# Shaping a nanobody against flagellar protein FliT

The starting design is a nanobody that sits against a helical face of FliT, a flagellar protein from Chitinimonas sp. BJB300.

Target sequence: MAVSDTRLSDYTHLLELTQALLALARAEAWDTLLDAIPAQQAAMAATLRGNDALSNCPADIRAALTALIKQIDTANREVLERVTAWRTQVSAILEEINATRQNGKRISRAYGG

Starting nanobody: EVQLVESGGGLVQPGGSLRLSCAASDYISSFLYVGWYRQAPGKGREFVAAIFRAGLTVYADSVKGRFTISRDNSKNTVYLQMNSLRAEDTAVYYCAAEGEDGSGDLYWGQGTQVTVSS

Residues are numbered sequentially along each chain, rather than by an antibody scheme. The binder's Tyr33 (CDR1), Phe47 (framework), and Phe52 and Val58 (CDR2) cover a hydrophobic patch formed by FliT's Met44, Ala45, Leu48 and Ile69. Around it, CDR2 meets the target's Asp73 and Arg77, while an acidic CDR3 faces its Arg62 and Lys70. All structures and outcomes here are computed predictions, and real binding may differ.

## 1. p.Phe52His/p.Val58Ile/p.Gly99Gln

What happens when CDR2 takes histidine and isoleucine, and CDR3 takes glutamine? The variant ranks far worse than the starting design, which remains the current lead.

Binder Phe52 rests on FliT's Met44, Leu48, Ile69 and Asp73, and binder Val58 on its Met44 and Ala45; the glycine makes little contact. The variant cannot be placed reliably. A smaller, polar histidine plausibly covers the patch poorly, though its effect is not isolated.

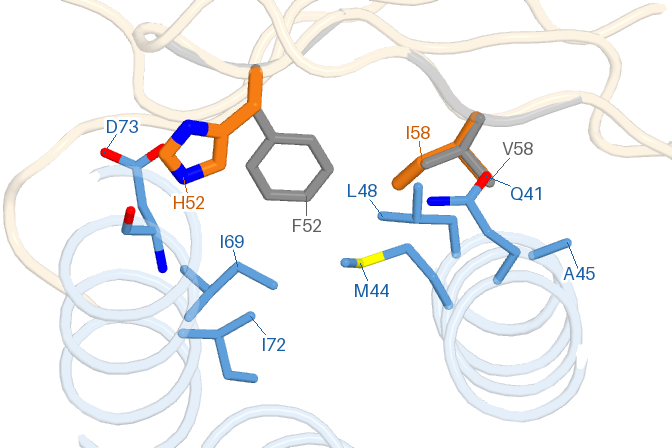
The p.Phe52His/p.Val58Ile substitutions are overlaid on the earlier pose, with old side chains gray, new ones orange, and target residues including Met44, Leu48 and Ile69 blue. Here and below, any dashes link polar atoms that lie close in one sampled model; the text counts only contacts that most of the models share.

## 2. p.Gly55Trp/p.Tyr59Ser/p.Gly104Tyr

What if two glycines gain aromatic rings while a tyrosine loses its own? This is predicted to be strongly deleterious.

Binder positions 55 and 59 in CDR2 and 104 in CDR3 only graze FliT, yet no dependable binding arrangement emerges. The old contacts explain little; perhaps the loops lose their shape or lack room.

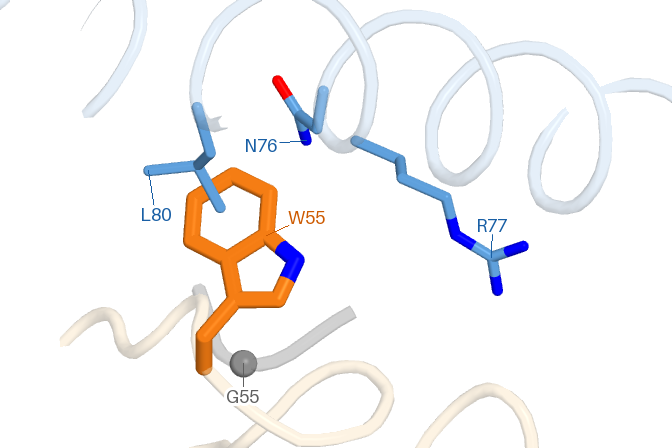
Overlaid on the earlier pose, p.Gly55Trp appears with FliT's Asn76, Arg77 and Leu80.

## 3. p.Tyr33Arg/p.Glu98Arg

How does the design take an arginine in both CDR1 and CDR3? The pair is expected to reduce affinity sharply.

Binder Tyr33 lies against FliT's Leu48 and Ile69 and hydrogen-bonds to its Asn51, while binder Glu98 hydrogen-bonds to target Thr66. The new contacts are uncertain, but trading a ring for a charge beside hydrophobic residues is a likely cost.

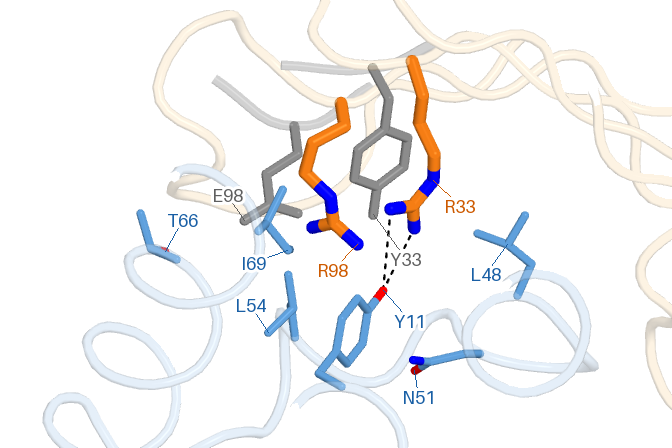
The p.Tyr33Arg/p.Glu98Arg pair is shown with FliT's Leu48, Asn51, Thr66 and Ile69.

## 4. p.Thr57Leu/p.Val58Thr

What comes of swapping polar and hydrophobic character between CDR2 neighbours? The result ranks far worse.

Binder Thr57 merely brushes target Gln41, whereas binder Val58 sits on the hydrophobic patch. With no reliable placement to inspect, we can only suspect that a hydroxyl is poorly suited to facing FliT's Met44 and Ala45, or that leucine disturbs the loop.

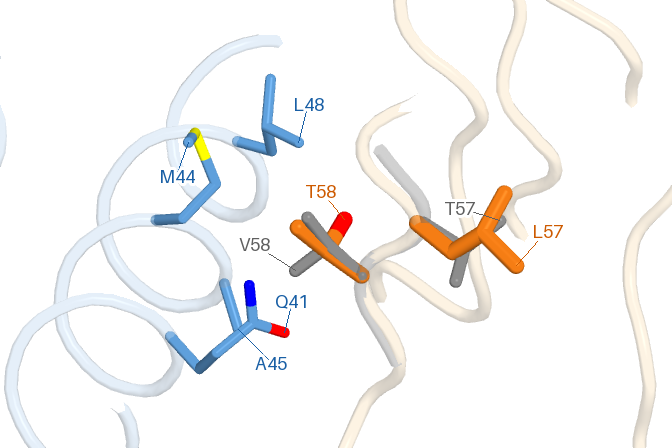
Laid onto the earlier pose, p.Thr57Leu/p.Val58Thr appears with FliT's Gln41, Met44, Ala45 and Leu48.

## 5. p.Phe52His/p.Thr57Leu

And if that leucine is paired with the earlier histidine? Again, the prediction is strongly deleterious.

The binder keeps Val58, but its position on FliT is still unresolved. Losing phenylalanine over the target's Met44, Leu48 and Ile69 remains a reasonable explanation, although neither substitution is tested alone.

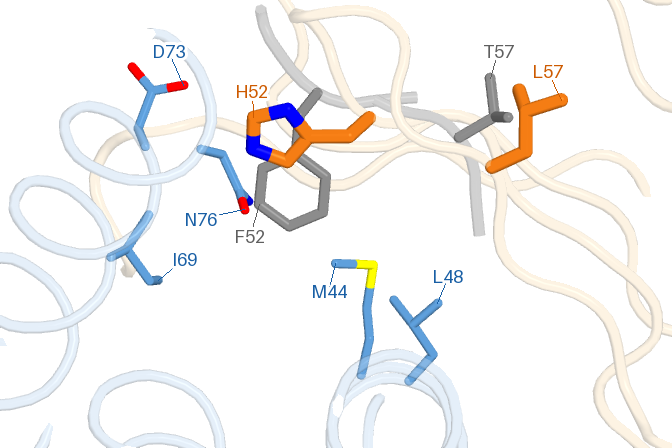
The p.Phe52His/p.Thr57Leu pair is drawn with FliT's Met44, Leu48, Ile69 and Asp73.

## 6. p.Leu32Tyr/p.Tyr33His

How does CDR1 fare with tyrosine and histidine side by side? It ranks worse, so the starting design is still the current lead.

Binder Leu32 originally leans on target Lys70. The variant's geometry is uncertain, but tyrosine may be too bulky there, and histidine may be too short to both cover FliT's Leu48 and reach its Asn51.

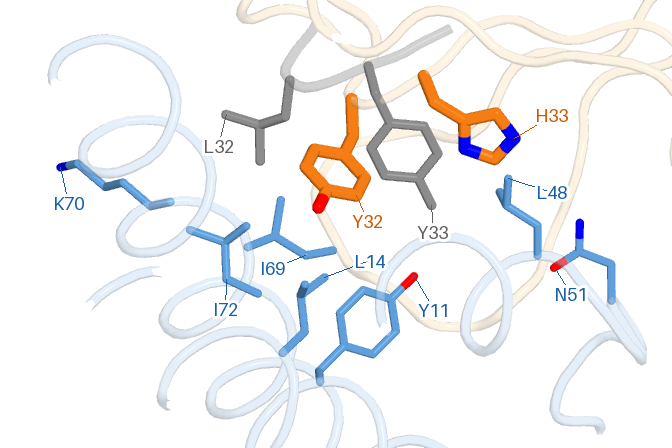
This view shows p.Leu32Tyr/p.Tyr33His with FliT's Leu48, Asn51, Ile69 and Lys70.

## 7. p.Ser103Asp

What does one more acid in CDR3 do? It is expected to enhance affinity greatly, and this variant becomes the current lead.

Serine scarcely reaches FliT's Ala59 and Arg62. Aspartate forms a salt bridge with that arginine and also hydrogen-bonds to it through the binder backbone. Binder Asp105 gives up its own bridge to the arginine and settles against target Ser55. This lone substitution earns the credit, probably because it anchors the loop with a better-placed negative charge.

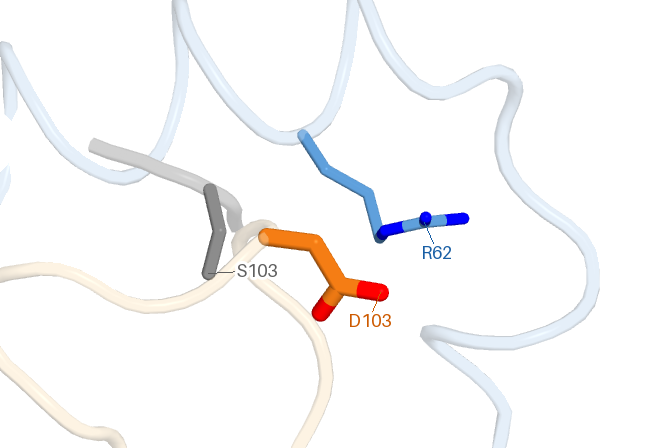
The p.Ser103Asp substitution is shown with FliT's Arg62.

## 8. p.Leu56Trp/p.Glu100Gln/p.Asp103Glu

Suppose CDR2 gains tryptophan while one CDR3 acid is neutralised and another lengthened: what follows? The variant ranks far worse than the current lead.

Tryptophan keeps leucine's contacts with FliT's Met44 and Asn76 and adds its Ile37 and Val79. However, binder Gln100 loses the backbone hydrogen bond to target Lys70, and binder Glu103 loses the bonds to target Arg62. The extra packing apparently cannot offset a loosened CDR3.

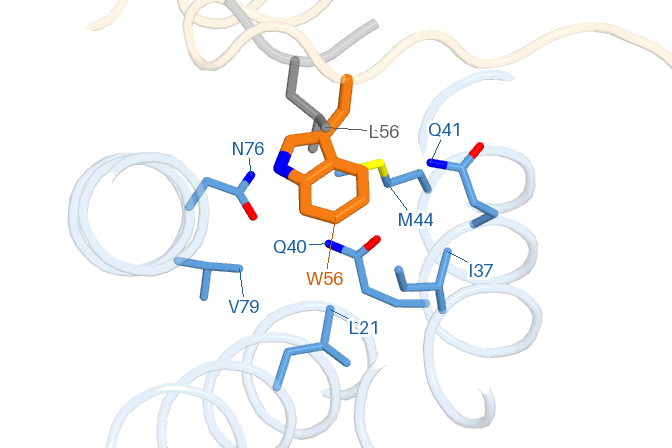
Here p.Leu56Trp appears with FliT's Ile37, Met44, Asn76 and Val79.

## 9. p.Arg53Trp/p.Asp105Asn

What is the effect of removing a positive charge from CDR2 and a negative one from CDR3? Affinity is expected to fall steeply.

Binder Arg53 lies near the like-charged target Arg77 but forms a salt bridge with target Asp73. Binder Asp105 hydrogen-bonds to the backbone of FliT's Ser55. No convincing complex is predicted; losing the bridge may outweigh any relief from repulsion.

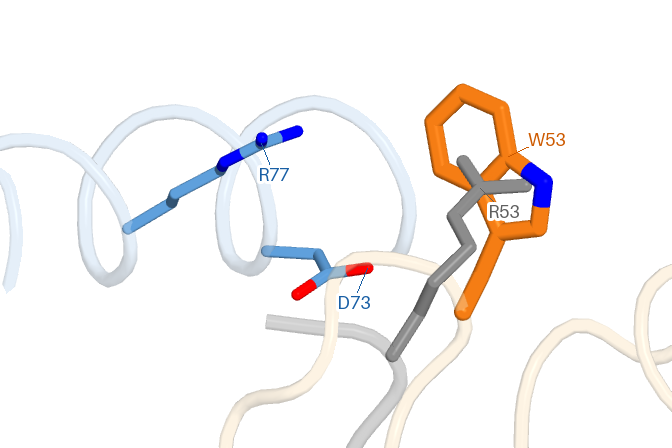
The p.Arg53Trp substitution is drawn with FliT's Asp73 and Arg77.

## 10. p.Leu56Tyr/p.Glu100Ser

What about tyrosine in CDR2 with serine in CDR3? This combination is predicted to be highly deleterious.

It replaces the leucine against FliT's Met44 and Asn76 and the glutamate against its Lys70, leaving the docking uncertain. As in variant 8, added bulk and lost charge come together, so either could be responsible.

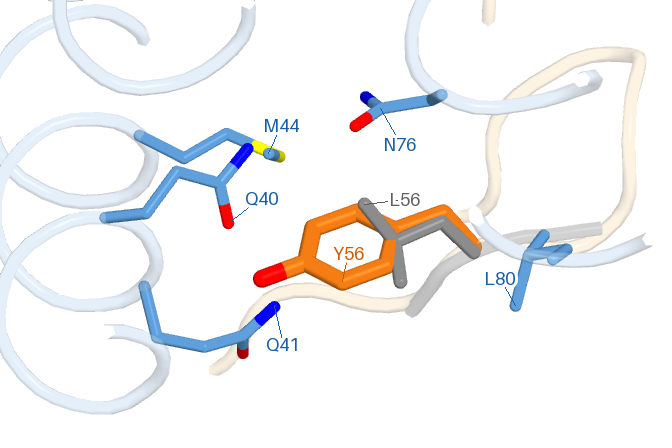
Superimposed on the earlier pose, p.Leu56Tyr appears with FliT's Met44, Asn76 and Leu80.

## 11. p.Asp103Glu/p.Gly104Tyr/p.Leu106Lys

How does CDR3 respond to a longer acid, a ring and a lysine? The variant ranks much worse.

Tyrosine fits against FliT's Leu54, Thr66 and Ile69, hydrogen-bonding to the threonine, where glycine made little contact. But the binder shifts, the bridge to target Arg62 disappears, and lysine meets target Ala53 instead of Asn51 and Leu54. Binder Tyr33 also loses its hydrogen bond. The new contacts seem to displace more useful ones.

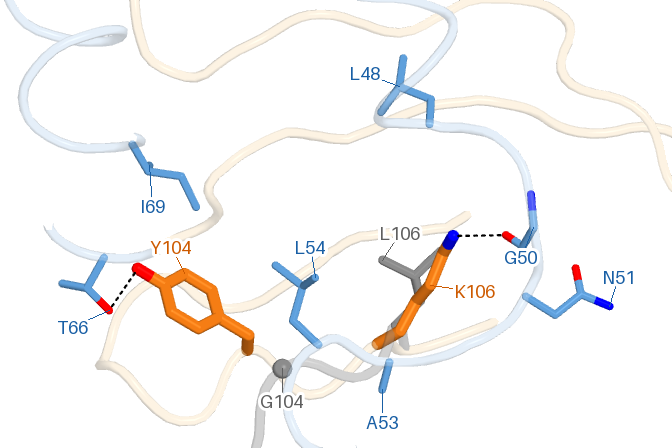
With the old binder laid onto the new pose, p.Gly104Tyr/p.Leu106Lys appears with FliT's Asn51, Ala53, Leu54, Thr66 and Ile69.

## 12. p.Glu100Trp

What does a single tryptophan do in CDR3? It is expected to reduce affinity greatly.

The glutamate lies along target Lys70 and hydrogen-bonds to it through the binder backbone; with tryptophan, the binder has no trustworthy placement. Together with the glutamine and serine variants, this suggests a preference for an acid beside that lysine, although bulk may also matter here.

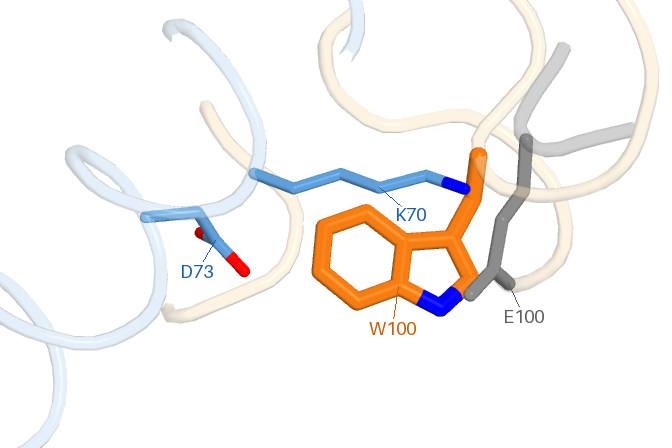
The p.Glu100Trp substitution is shown with FliT's Lys70 and Asp73.

## 13. p.Phe52Trp/p.Ala54Leu/p.Asp103Ser

What if two CDR2 residues grow while CDR3 regains its serine? The outcome is predicted to be severely deleterious.

The reversion removes the acid that engages target Arg62, a likely cost given variant 7. Binder Ala54 sits against FliT's Arg77, its backbone bonded to FliT's Asp73, so leucine may crowd that site, as tryptophan may the hydrophobic patch. The modelled complex is too uncertain to tell.

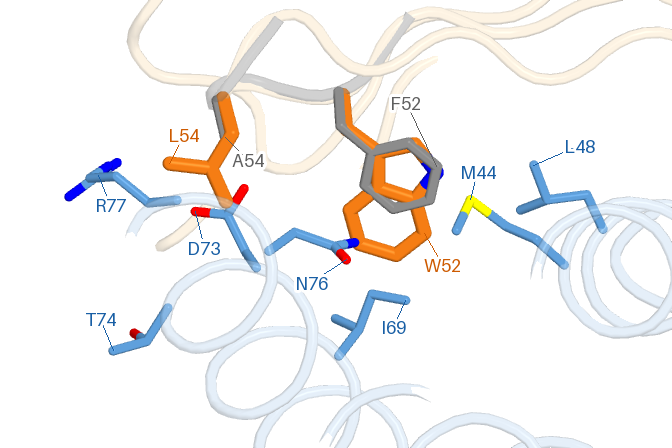
Overlaid on the earlier pose, p.Phe52Trp/p.Ala54Leu appears with FliT's Met44, Leu48, Asp73 and Arg77.

## 14. p.Arg53Asp/p.Ala54Trp/p.Glu100Gln

How do a charge reversal and a tryptophan in CDR2 combine with glutamine in CDR3? Together they rank far worse.

No clear binding mode is found. Aspartate could repel target Asp73, which arginine attracted; tryptophan may not fit beside target Arg77; and glutamine offers no charge to target Lys70. Their shares cannot be separated.

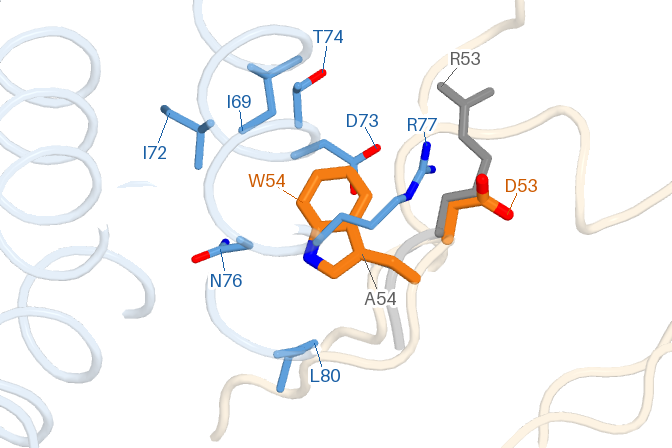
Laid onto the earlier pose, p.Arg53Asp/p.Ala54Trp is drawn with FliT's Asp73, Asn76 and Arg77.

## 15. p.Leu32Ile/p.Gly99Ser

What follows from isoleucine in CDR1 and serine in CDR3? The pair is predicted to be beneficial and joins p.Ser103Asp in the current lead.

Isoleucine keeps leucine's contact with FliT's Lys70 and adds its Ile69, although binder Glu100 stops packing against that lysine. Neither glycine nor serine at binder position 99 touches FliT consistently. Broader hydrophobic coverage may explain the gain, but serine could also influence loop shape.

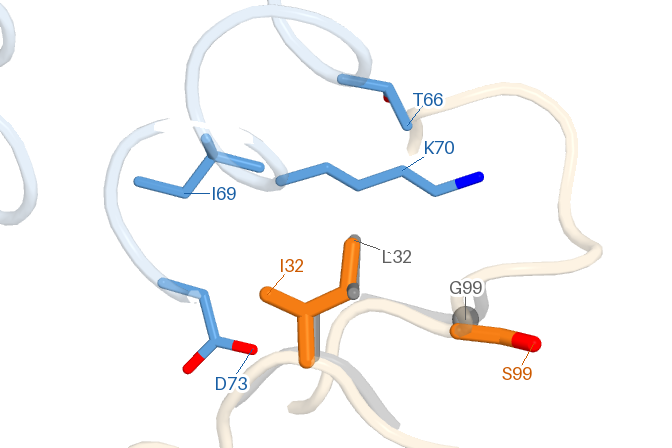
The p.Leu32Ile/p.Gly99Ser pair is shown with FliT's Thr66, Ile69, Lys70 and Asp73.

## 16. p.Phe52Trp

How does this larger CDR2 ring fare on its own? It ranks far worse than the current lead.

Tryptophan retains FliT's Met44, Ile69 and Asp73 and reaches its Ile72, but loses its Leu48. Binder Tyr37 and Glu98 gain packing, while binder Ile32, Val58 and Asp105 each lose an interaction. The site appears to suit phenylalanine's shape, with extra bulk unsettling the surrounding fit.

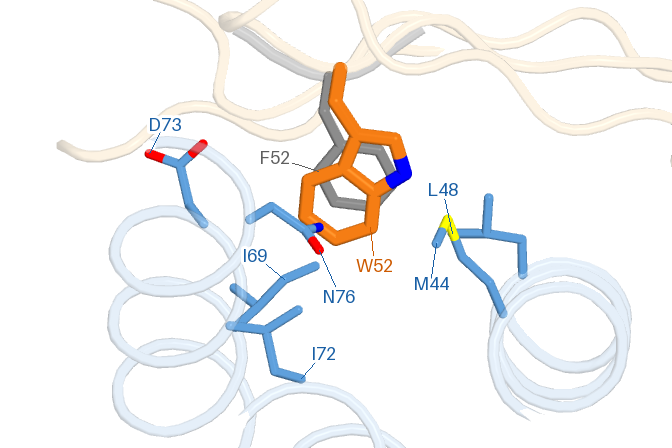
Here p.Phe52Trp appears with FliT's Met44, Leu48, Ile69, Ile72 and Asp73.

## 17. p.Ala54Ser/p.Tyr59Phe/p.Glu98Leu

What if CDR2 gains one hydroxyl and loses another, while a CDR3 acid becomes leucine? This is expected to enhance affinity, and all three substitutions enter the current lead.

Serine keeps alanine's contact with FliT's Arg77, adds its Asn76, and hydrogen-bonds to its Asp73 through both side chain and backbone. Binder Phe59, like the tyrosine, only skims target Ala45. Leucine gives up the hydrogen bond to target Thr66, and binder Tyr33 loses target Ile69. Meanwhile, binder Glu100 exchanges its backbone bond to target Lys70 for packing and a salt bridge. The new polar contacts plausibly drive the gain, though no substitution is isolated.

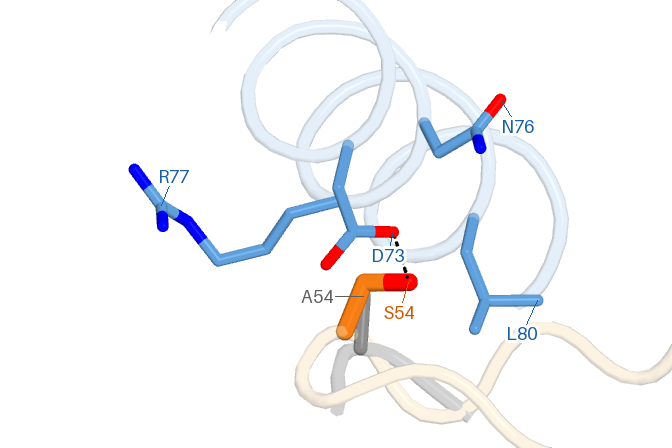
The p.Ala54Ser substitution is drawn with FliT's Asp73, Asn76, Arg77 and Leu80.

## What does FliT want from a binder?

The best design carries p.Leu32Ile/p.Ala54Ser/p.Tyr59Phe/p.Glu98Leu/p.Gly99Ser/p.Ser103Asp. It ranks far better than the start, and its interface is predicted with confidence.

Final nanobody: EVQLVESGGGLVQPGGSLRLSCAASDYISSFIYVGWYRQAPGKGREFVAAIFRSGLTVFADSVKGRFTISRDNSKNTVYLQMNSLRAEDTAVYYCAALSEDGDGDLYWGQGTQVTVSS

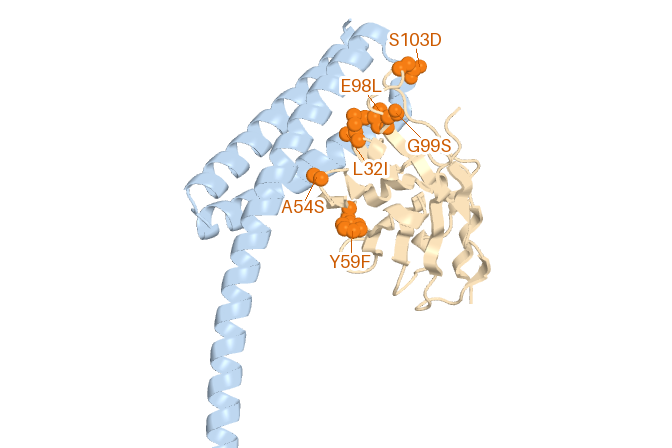
The final complex shows FliT in pale blue and the binder in pale orange, with side chains that differ from the start as orange spheres.

The predictions favor a closely fitted hydrophobic centre, with binder Ile32, Tyr33, Phe52 and Val58, supported by framework Tyr37 and Phe47, covering FliT's Met44, Ala45, Leu48 and Ile69. Phenylalanine is the preferred ring among those tried at binder position 52.

Around that centre, they favor well-placed polar partners: binder Asp103 for target Arg62, the clearest single gain; binder Glu100 for target Lys70; and, less certainly, a small hydrogen-bonding residue at binder position 54 for target Asp73.

They argue directly against tryptophan at binder positions 52 and 100. Combined substitutions also caution against more polar residues in the centre, a longer acid at binder position 103, and bulky side chains at binder positions 54 to 56 or 104. On this surface, added packing is not favored when it comes at the expense of the polar anchors.